# Mutating a nanobody against a Nostocales ankyrin repeat protein

The target was an ankyrin repeat-containing protein from Nostocales.

Target sequence: MRENQNREQELYDAVVKLDVDAVKELTSDTFNLKHWSFKEWHELLCDSLNPLEKAIQMGNLNIVEILLQTPVGYQNSKKEFILDGIVFASFCGNKKILEALMNYFEGKIDNTYNIIESSLYSASEGGNVEIAKIFIEMKAQLNSFGESGKPLMIAAEKGHIDVVRLLVESGANVDKIEPRYDLDDSAVRLAVINEHWDIVEYLISFIKNSTDKRYAKRNLARIKDKLP

Starting nanobody, numbered sequentially along the chain: QVQLVESGGGLAKPGGSLRLSCVATGTFTFGGDWGWYRQAPGKDRELVAEITPDGDTDYADSVKGRFTISRDDAKNAVYLQMSDLKSEDTAVYYCNIKIEWYRFRGRDVEEYWGQGTRVTVSS

Co-folded model of the target and the binder:
């Protein structure tokens, strides 16, 4: 436990410092990551990114590629780490890094566990319209139940008008409502709450739900002198 | 609005067969682990069978060799073929689906349950 904790922290620190030589040394065939897991990593780093996620966040393709070549076996399979990396790279918006991660699967991602939809959601959350296009072209479901039906909502919540337009043009249901506690969330309601008035104006003409349409119009009228 | 709707329950004689079906209403094209659970009177709900999107199955010891779980993703359905029924198989049977999403900072699991269908095995 302690020996693995120290080595994992050293790898993370090397990634943060962009110390390529240290990363290569720590990921050599003597560095065993067999027990490396997200839960144990979070406990050690107090909700920090794991070394691969950190390299992705920092946008360093060289370090990402070194980490992908790690010779050790993971307790929870290397495939799972790379799939988590794809989701995170989609959020971060670095297309080259996303392509490097996807090349591990030689361009054939098995969507058995909804990785395409998870990646579209992450790209929508991050505002990464070109990456969102990739997953839409891979036939991501836009209107199914649950979390997979939420890329339009998260794009609207986060203020990403280019992604909102892409999703609507690709057939996303503007009127979809998802319960959250005592509230019914929709793309337009989330845009209003977060004051993304360009998104509210765009969505109004697509809204068929009378309650949401009235809500959007009322809130736009209230701030009308502040719009360009 | 997704609902899981079970059917195919009813009365059976010992040694008989029943086929349970569970269909998700609405648009459902995502992978998930389908399962059948059962709850006999006065007992806790227990797993009967589970099938992954890859088709891997797992069964409770008490039903191995007698029950077969299968899925039809085109119909958004899971099935439980029950053969060689015994009186101890009497229970309310529930289907569920567990959908795991890859998220930044971990995994989210969405879980949906049907309302249950009664199976009674008696002479």
């Amino acid at each position: 436990m302690r020996e693995n904790q120290n080595r994992e922290q050293e790898l993370y620190d090397a990634v943060v410092k962009l110390d390529v030589d240290a990363v290569k040394e720590l990921t050599s065939d003597t560095f065993n990551l067999k027990h490396w897991s997200f839960k144990e990593w979070h406990e050690l780093l107090c909700d920090s990114l794991n070394p691969l996620e950190k390299a992705i966040q920092m946008g360093n393709l060289n370090i990402v590629e070194i980490l992908l070549q790690t010779p050790v076996g993971y307790q929870n399979s290397k495939k799972e780490f790379i799939l988590d990396g794809i989701v995170f790279a989609s959020f971060c918006g670095n297309k080259k890094i996303l392509e490097a991660l996807m090349n591990y699967f030689e361009g054939k991602i098995d969507n058995t566990y909804n990785i395409i939809e998870s990646s579209l959601y992450s790209a929508s959350e991050g505002g990464n319209v070109e990456i969102a296009k990739i997953f839409i072209e891979m036939k991501a479901q836009l209107n199914s139940f649950g979390e997979s039906g939420k890329p339009l909502m998260i794009a609207a919540e986060k203020g990403h008008i280019d992604v909102v337009r892409l999703l609507v043009e690709s057939g996303a249901n503007v009127d979809k409502i998802e319960p959250r506690y005592d509230l019914d969330d929709s793309a337009v309601r989330l845009a209003v709450i977060n004051e993304h008035w360009d998104i509210v104006e765009y969505l109004i003409s697509f809204i068929k739900n009378s309650t949401d349409k009235r809500y959007a119009k009322r809130n736009l009228a209230r701030i009308k002198d502040k719009l360009p | 609005q997704v609902q899981l709707v079970e059917s195919g329950g009813g009365l059976a004689k010992p040694g008989g067969s029943l086929r349970l079906s569970c269909v998700a209403t609405g648009t459902f094209t995502f992978g998930g682990d389908w399962g059948w659970y059962r709850q006999a009177p006065g007992k806790d709900r227990e797993l009967v069978a589970e099938i992954t999107p890859d088709g891997d199955t797992d069964y409770a010891d008490s039903v191995k060799g007698r029950f077969t779980i299968s899925r039809d993703d085109a119909k958004n359905a899971v099935y439980l073929q029950m053969s060689d029924l015994k009186s101890e198989d009497t229970a309310v049977y529930y289907c569920n689906i567990k959908i795991e999403w890859y998220r930044f900072r971990g995994r989210d699991v969405e879980e949906y349950w049907g309302q249950g269908t009664r199976v009674t095995v008696s002479s």

All structures and binding outcomes here were predicted computationally, and none was measured in an experiment.

## Step 1: F30L, W101H, R103W

F30L in CDR1, with W101H and R103W in CDR3, ranked lower than the start, which remained the working design. Neither nanobody could be placed reliably on the target, so contacts offered no explanation.

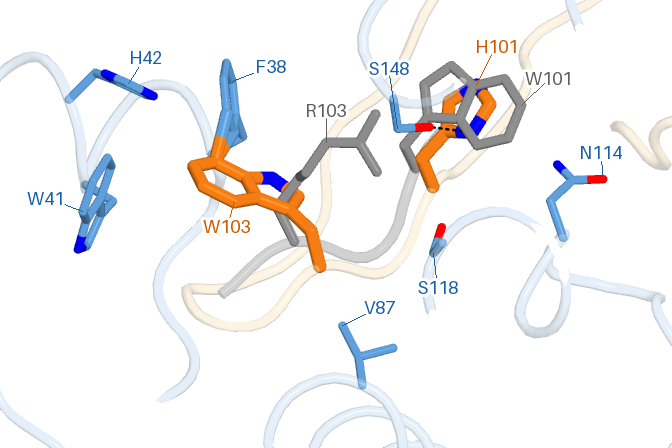
W101H and R103W near target W41, V87 and N114, with old side chains gray, new ones orange and target residues blue. Each close-up shows one of several predicted models, with close polar atoms joined by dashes; the text counts only contacts that most of the models share.

## Step 2: T29S, G31Y, Y102I

T29S and G31Y in CDR1, plus Y102I in CDR3, improved predicted binding and were carried forward. A defined pose emerged: I102 lay against target L83, V87 and Y113, a nonpolar patch suited to isoleucine, while Y31 covered target T112, Y113 and N114. The backbones of S29, Y31 and I102 hydrogen-bonded to target Q141, N114 and S118, respectively. No single mutation could be credited.

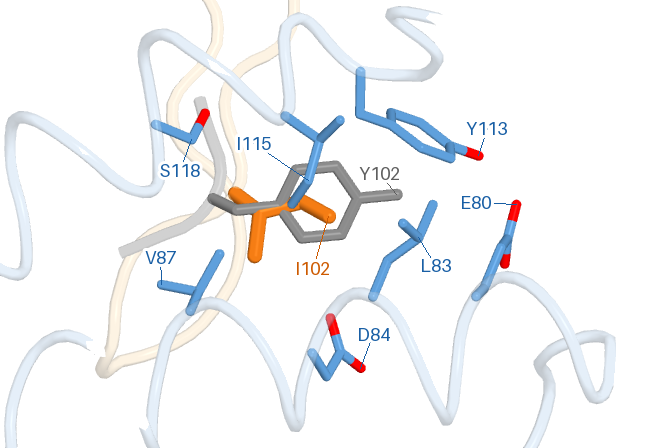
Y102I beside target L83, V87, Y113 and S118.

## Step 3: I99M, R103L

The CDR3 pair I99M and R103L was predicted to bind worse and was dropped. I99 had grazed target N114, and R103 had rested against target Y121. Both replacements were nonpolar, and the pose became too uncertain to tell which mattered.

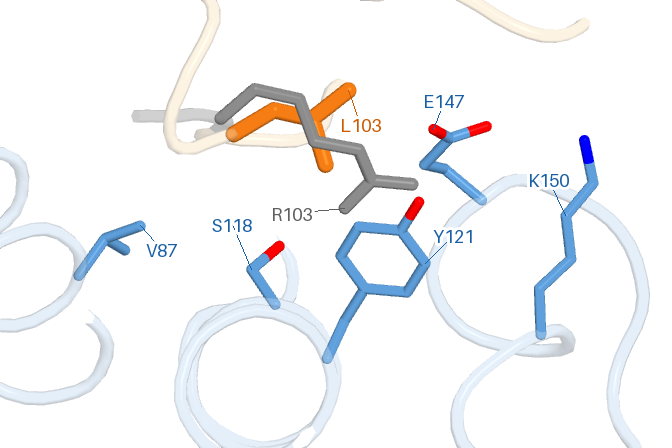
R103L near target Y121, E147 and K150.

## Step 4: W101K, I102D

W101K with I102D ranked far below the working design. W101 had leaned on target N114 and E117, and I102 on the nonpolar patch, but the variant had no dependable pose. Burying aspartate against target L83 and V87 would probably be costly, though the lysine may also have contributed.

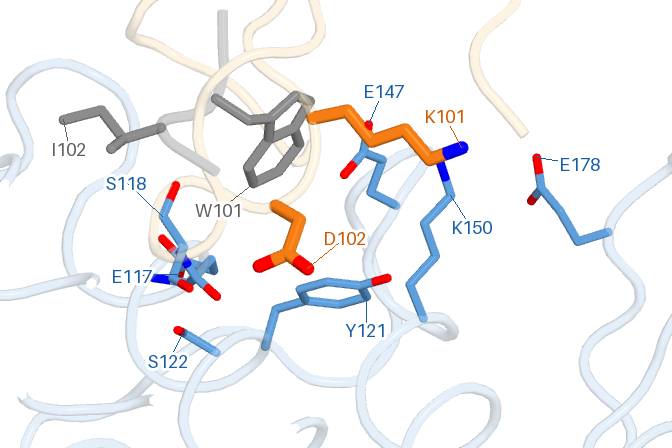
W101K and I102D, overlaid on the earlier pose, near target E117, S118 and Y121.

## Step 5: Y31F, R103A, E110N

Predicted binding was greatly reduced by Y31F, R103A and E110N, which were discarded. They removed a CDR1 hydroxyl, the long side chain against target Y121, and a CDR3 charge that had skimmed target G146 and E147. No credible pose remained to separate these effects.

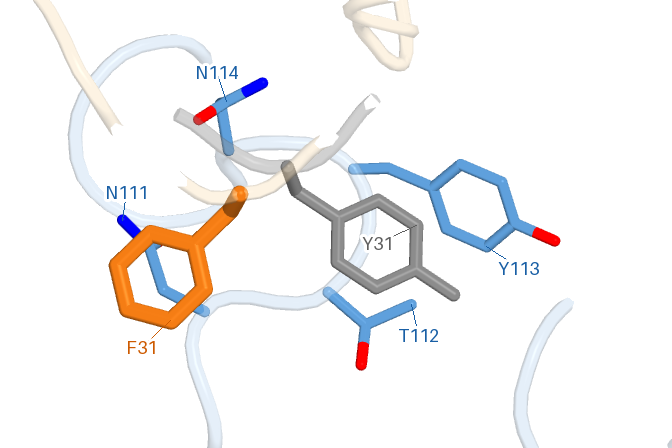
Y31F beside target N111, T112, Y113 and N114.

## Step 6: F30S, R107G

F30S and R107G were far inferior by the score, so the working design stood. F30 had contacted target F145, and R107 in CDR3 had formed a salt bridge with target D84. The placement became unreliable, plausibly because serine offers little nonpolar surface and glycine cannot pair with an acid.

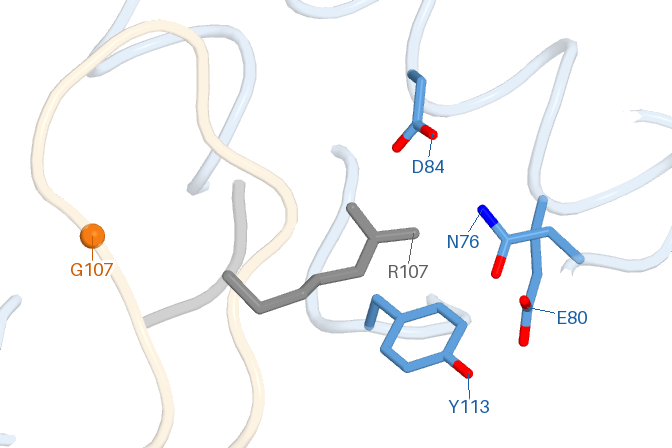
R107G, overlaid on the earlier pose, near target E80, D84 and Y113.

## Step 7: Y31S, E100K, I102Y

Y31S, E100K and I102Y left predicted binding about unchanged and were not adopted. S31 gave up the ring's packing but kept the backbone hydrogen bond to target N114. Position 100 lost its own bond to that residue and gained a salt bridge with target E80. Y102 fitted the nonpolar patch and also reached target D84 and I115, while W101 slipped off target E117. Gains and losses may have cancelled.

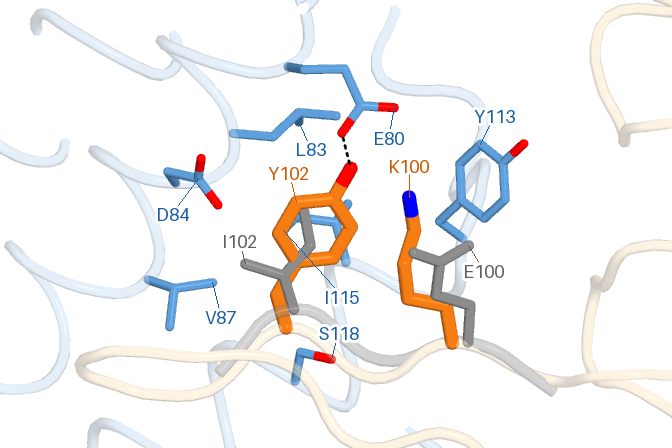
I102Y and E100K near target E80, L83, D84 and Y113.

## Step 8: W101F, I102Y, R103I

The adjacent CDR3 mutations W101F, I102Y and R103I ranked far lower and were set aside. This stretch had spanned target E117, V87 and Y121, among others, and now had no settled position. Tyrosine at 102 had just been tolerated, so the combination or its context may have been responsible.

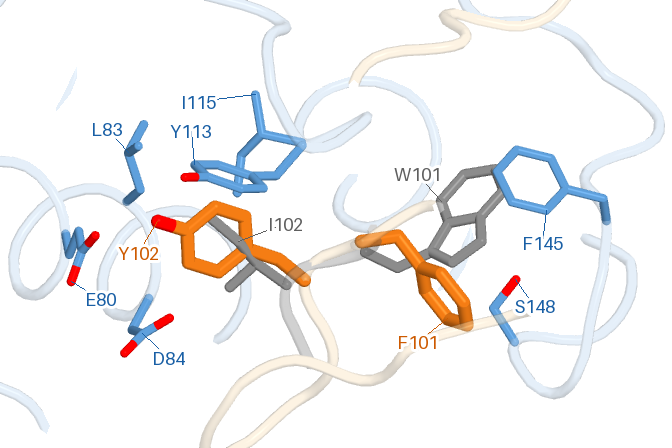
I102Y and W101F near target L83, Y113 and F145.

## Step 9: F30I, F104V

With F30I and F104V, the nanobody was predicted to bind better and became the working design. I30 still met target F145, and V104 in CDR3 still met target F88 and F91. Binder R105 gained a hydrogen bond to the backbone of target C46. Smaller branched side chains apparently sufficed against these aromatic surfaces.

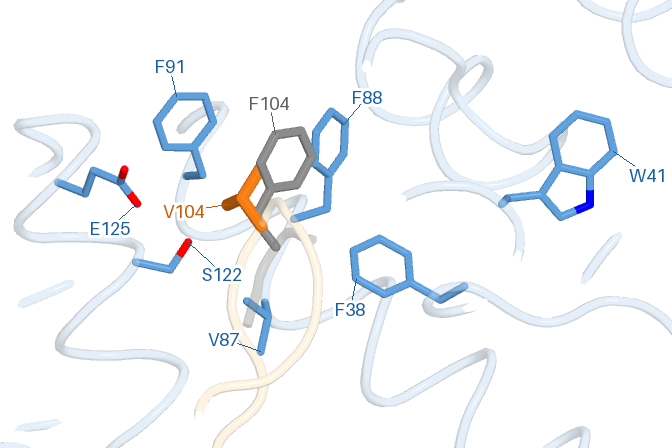
F104V beside target V87, F88 and F91.

## Step 10: I99P

I99P alone sharply reduced predicted binding and was rejected. I99 had only brushed target N114 and F145, yet the whole pose became uncertain. Proline restricts the backbone and lacks an amide hydrogen, so a disturbed CDR3 shape seemed a likelier cause than lost contact.

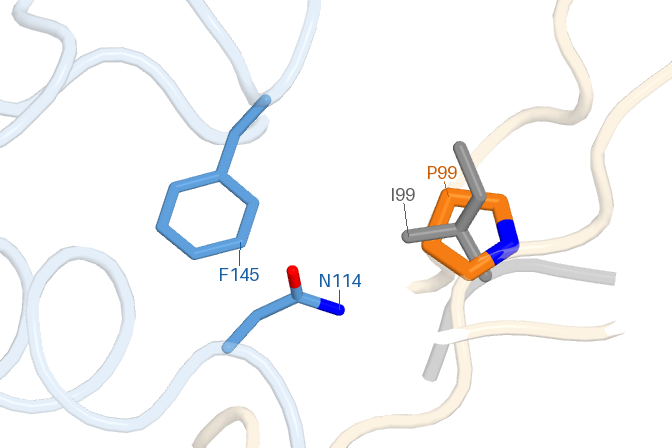
I99P near target N114 and F145.

## Step 11: Y31F, R103S

Y31F and R103S ranked about level with the working design, which was retained. F31 kept its backbone bond to target N114 but covered only target N111 and T112. S103 left target Y121. Binder R105 traded its bond to target C46 for a salt bridge with target E125, and R107 gained one with target E80, perhaps offsetting the lost packing.

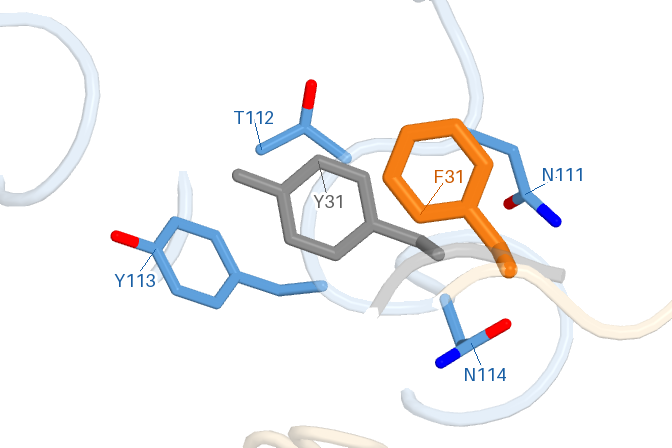
Y31F alongside the target loop from N111 to N114.

## Step 12: W101F

W101F by itself ranked far higher and was carried forward. Phenylalanine touched target N114, E117 and F145, just as tryptophan had. Elsewhere, binder V2 gained a backbone-to-backbone hydrogen bond with target S144, and S29 gained hydrogen bonds to target N111, although R105 released target C46. The smaller ring may have let the nanobody seat more closely, a benefit unseen in the different setting of step 8.

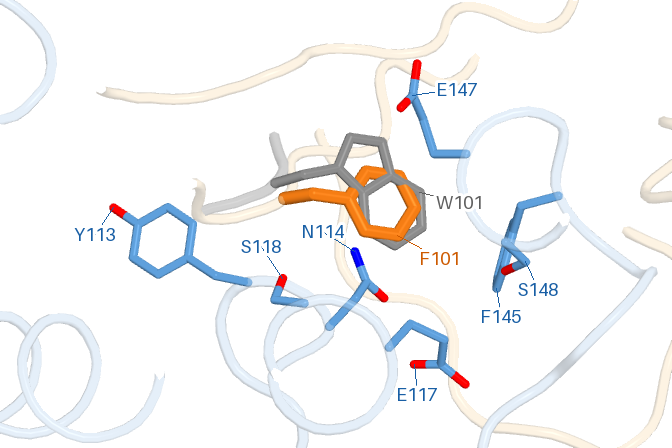
W101F among target N114, E117 and F145.

## Step 13: Y112G

Y112G in CDR3 was inferior by the score and was not kept. Binder Y112 had hydrogen-bonded to the backbone of target G146, whereas glycine merely grazed target F145. V2 also lost its bond to target S144, and S29 part of its hold on target N111, suggesting a wider loosening despite a new salt bridge from E110 to target K150.

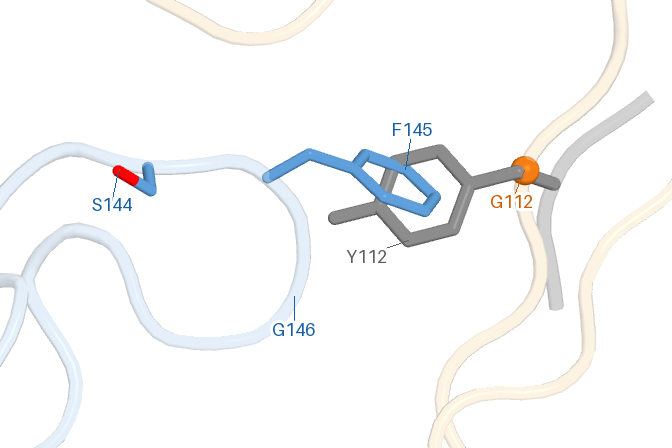
Y112G beside target S144, F145 and G146.

## Step 14: F101Y, V104G

F101Y and V104G reduced predicted binding, leaving the working design in place. Y101 made only glancing contacts, including with target N114 and S118, and G104 no longer held target F88 and F91. The added hydroxyl, the missing nonpolar side chain or both could have been responsible.

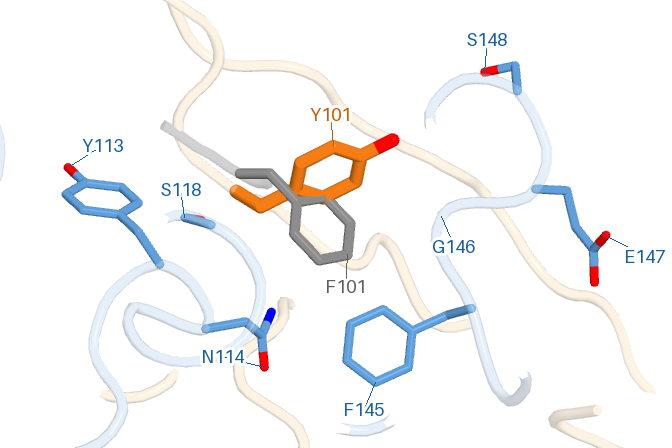
F101Y near target Y113, N114, S118 and F145.

## Step 15: E110A, Y112E

The CDR3 pair E110A and Y112E proved superior by the score and entered the working design. E110 had hydrogen-bonded to the backbone of target G146 and E147, but brought its negative charge close to the latter's. Alanine surrendered those bonds while still touching target E147, and E112 preserved the bond to target G146. Relief of repulsion was plausible, though neither mutation was tested alone.

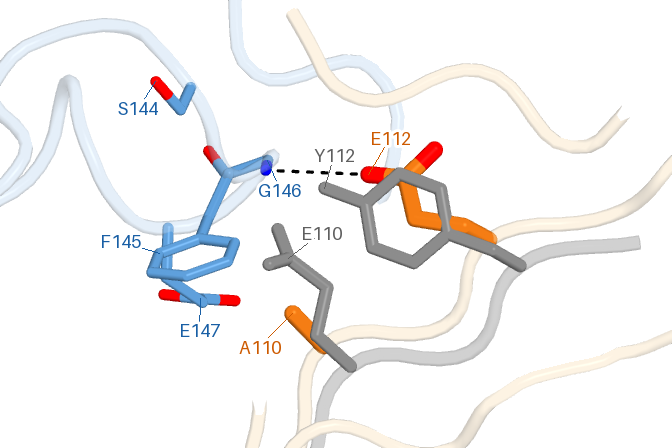
E110A and Y112E beside target F145, G146 and E147.

## Step 16: F28T

The CDR1 mutation F28T ranked lower and was dropped. The ring had lain across target Q141, S144 and F145, while threonine scarcely reached the first of these. Hydrogen bonds from binder Q1, V2 and S29 also disappeared, suggesting that the ring had supported the N-terminus and neighbouring loop.

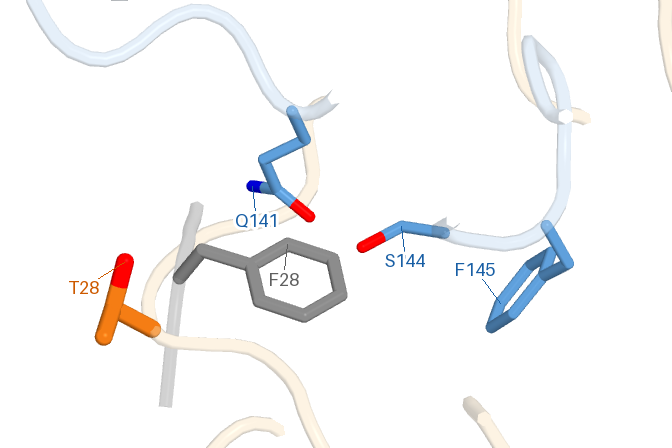
F28T near target Q141, S144 and F145.

## Step 17: Y31R, A110S

A variant with Y31R and A110S was predicted to bind far worse and was discarded. R31 kept the backbone bond to target N114 but no longer covered target T112 and Y113, and S110 shifted from target E147 to G146. Binder Q1 and V2 lost hydrogen bonds, and R103 approached the like charge of target K150. The cost appeared to be spread across the interface.

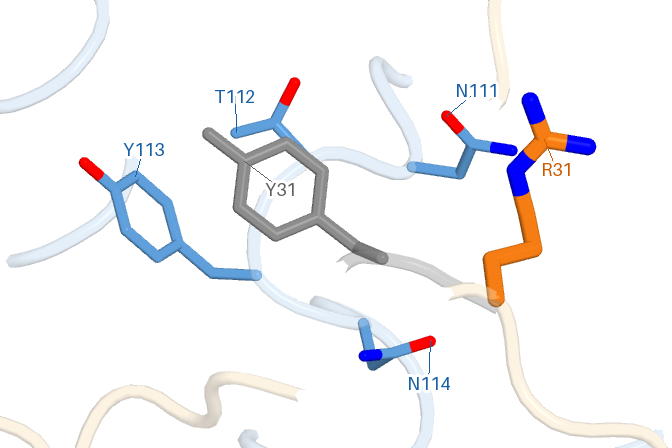
Y31R beside target N111, T112, Y113 and N114.

## The resulting design

The best design came from step 15 and ranked far above the start, with a confidently predicted interface. It carried T29S, F30I, G31Y, W101F, Y102I, F104V, E110A and Y112E.

Final sequence: QVQLVESGGGLAKPGGSLRLSCVATGTFSIYGDWGWYRQAPGKDRELVAEITPDGDTDYADSVKGRFTISRDDAKNAVYLQMSDLKSEDTAVYYCNIKIEFIRVRGRDVAEEWGQGTRVTVSS

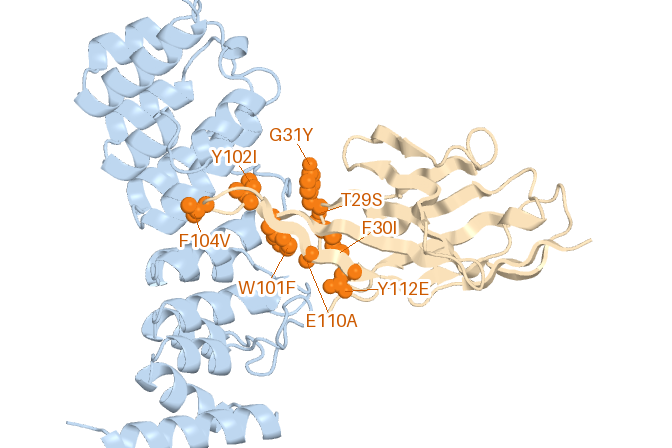
The final complex, with the target pale blue, the binder pale orange and side chains differing from the start as orange spheres.

## What this target wants from a binder

The predictions favored a moderately sized nonpolar core in CDR3: F101 against target N114, E117 and F145, I102 on target L83, V87 and Y113, and V104 on target F88 and F91. Of these, only phenylalanine's advantage over tryptophan was isolated. In CDR1, they favored a ring at 28 and a nonpolar residue at 30, both against target F145. Y31 lay along the target's N111 to N114 loop, although serine and phenylalanine were tolerated in some combinations.

Around this core, the favored design hydrogen-bonded through the backbones of binder residues 1, 2, 29, 31, 100 and 102. Binder R103, R107 and D108 paired with target E147, D84 and K150, respectively. Alanine suited binder position 110, and 112 did best with a side chain able to hydrogen-bond to target G146.

The predictions disfavored proline at binder position 99, threonine at 28 and glycine at 112. With less certainty, since they came in combinations, they also disfavored charges at 31, 101 and 102, serine at 30, and glycine at 104 or 107.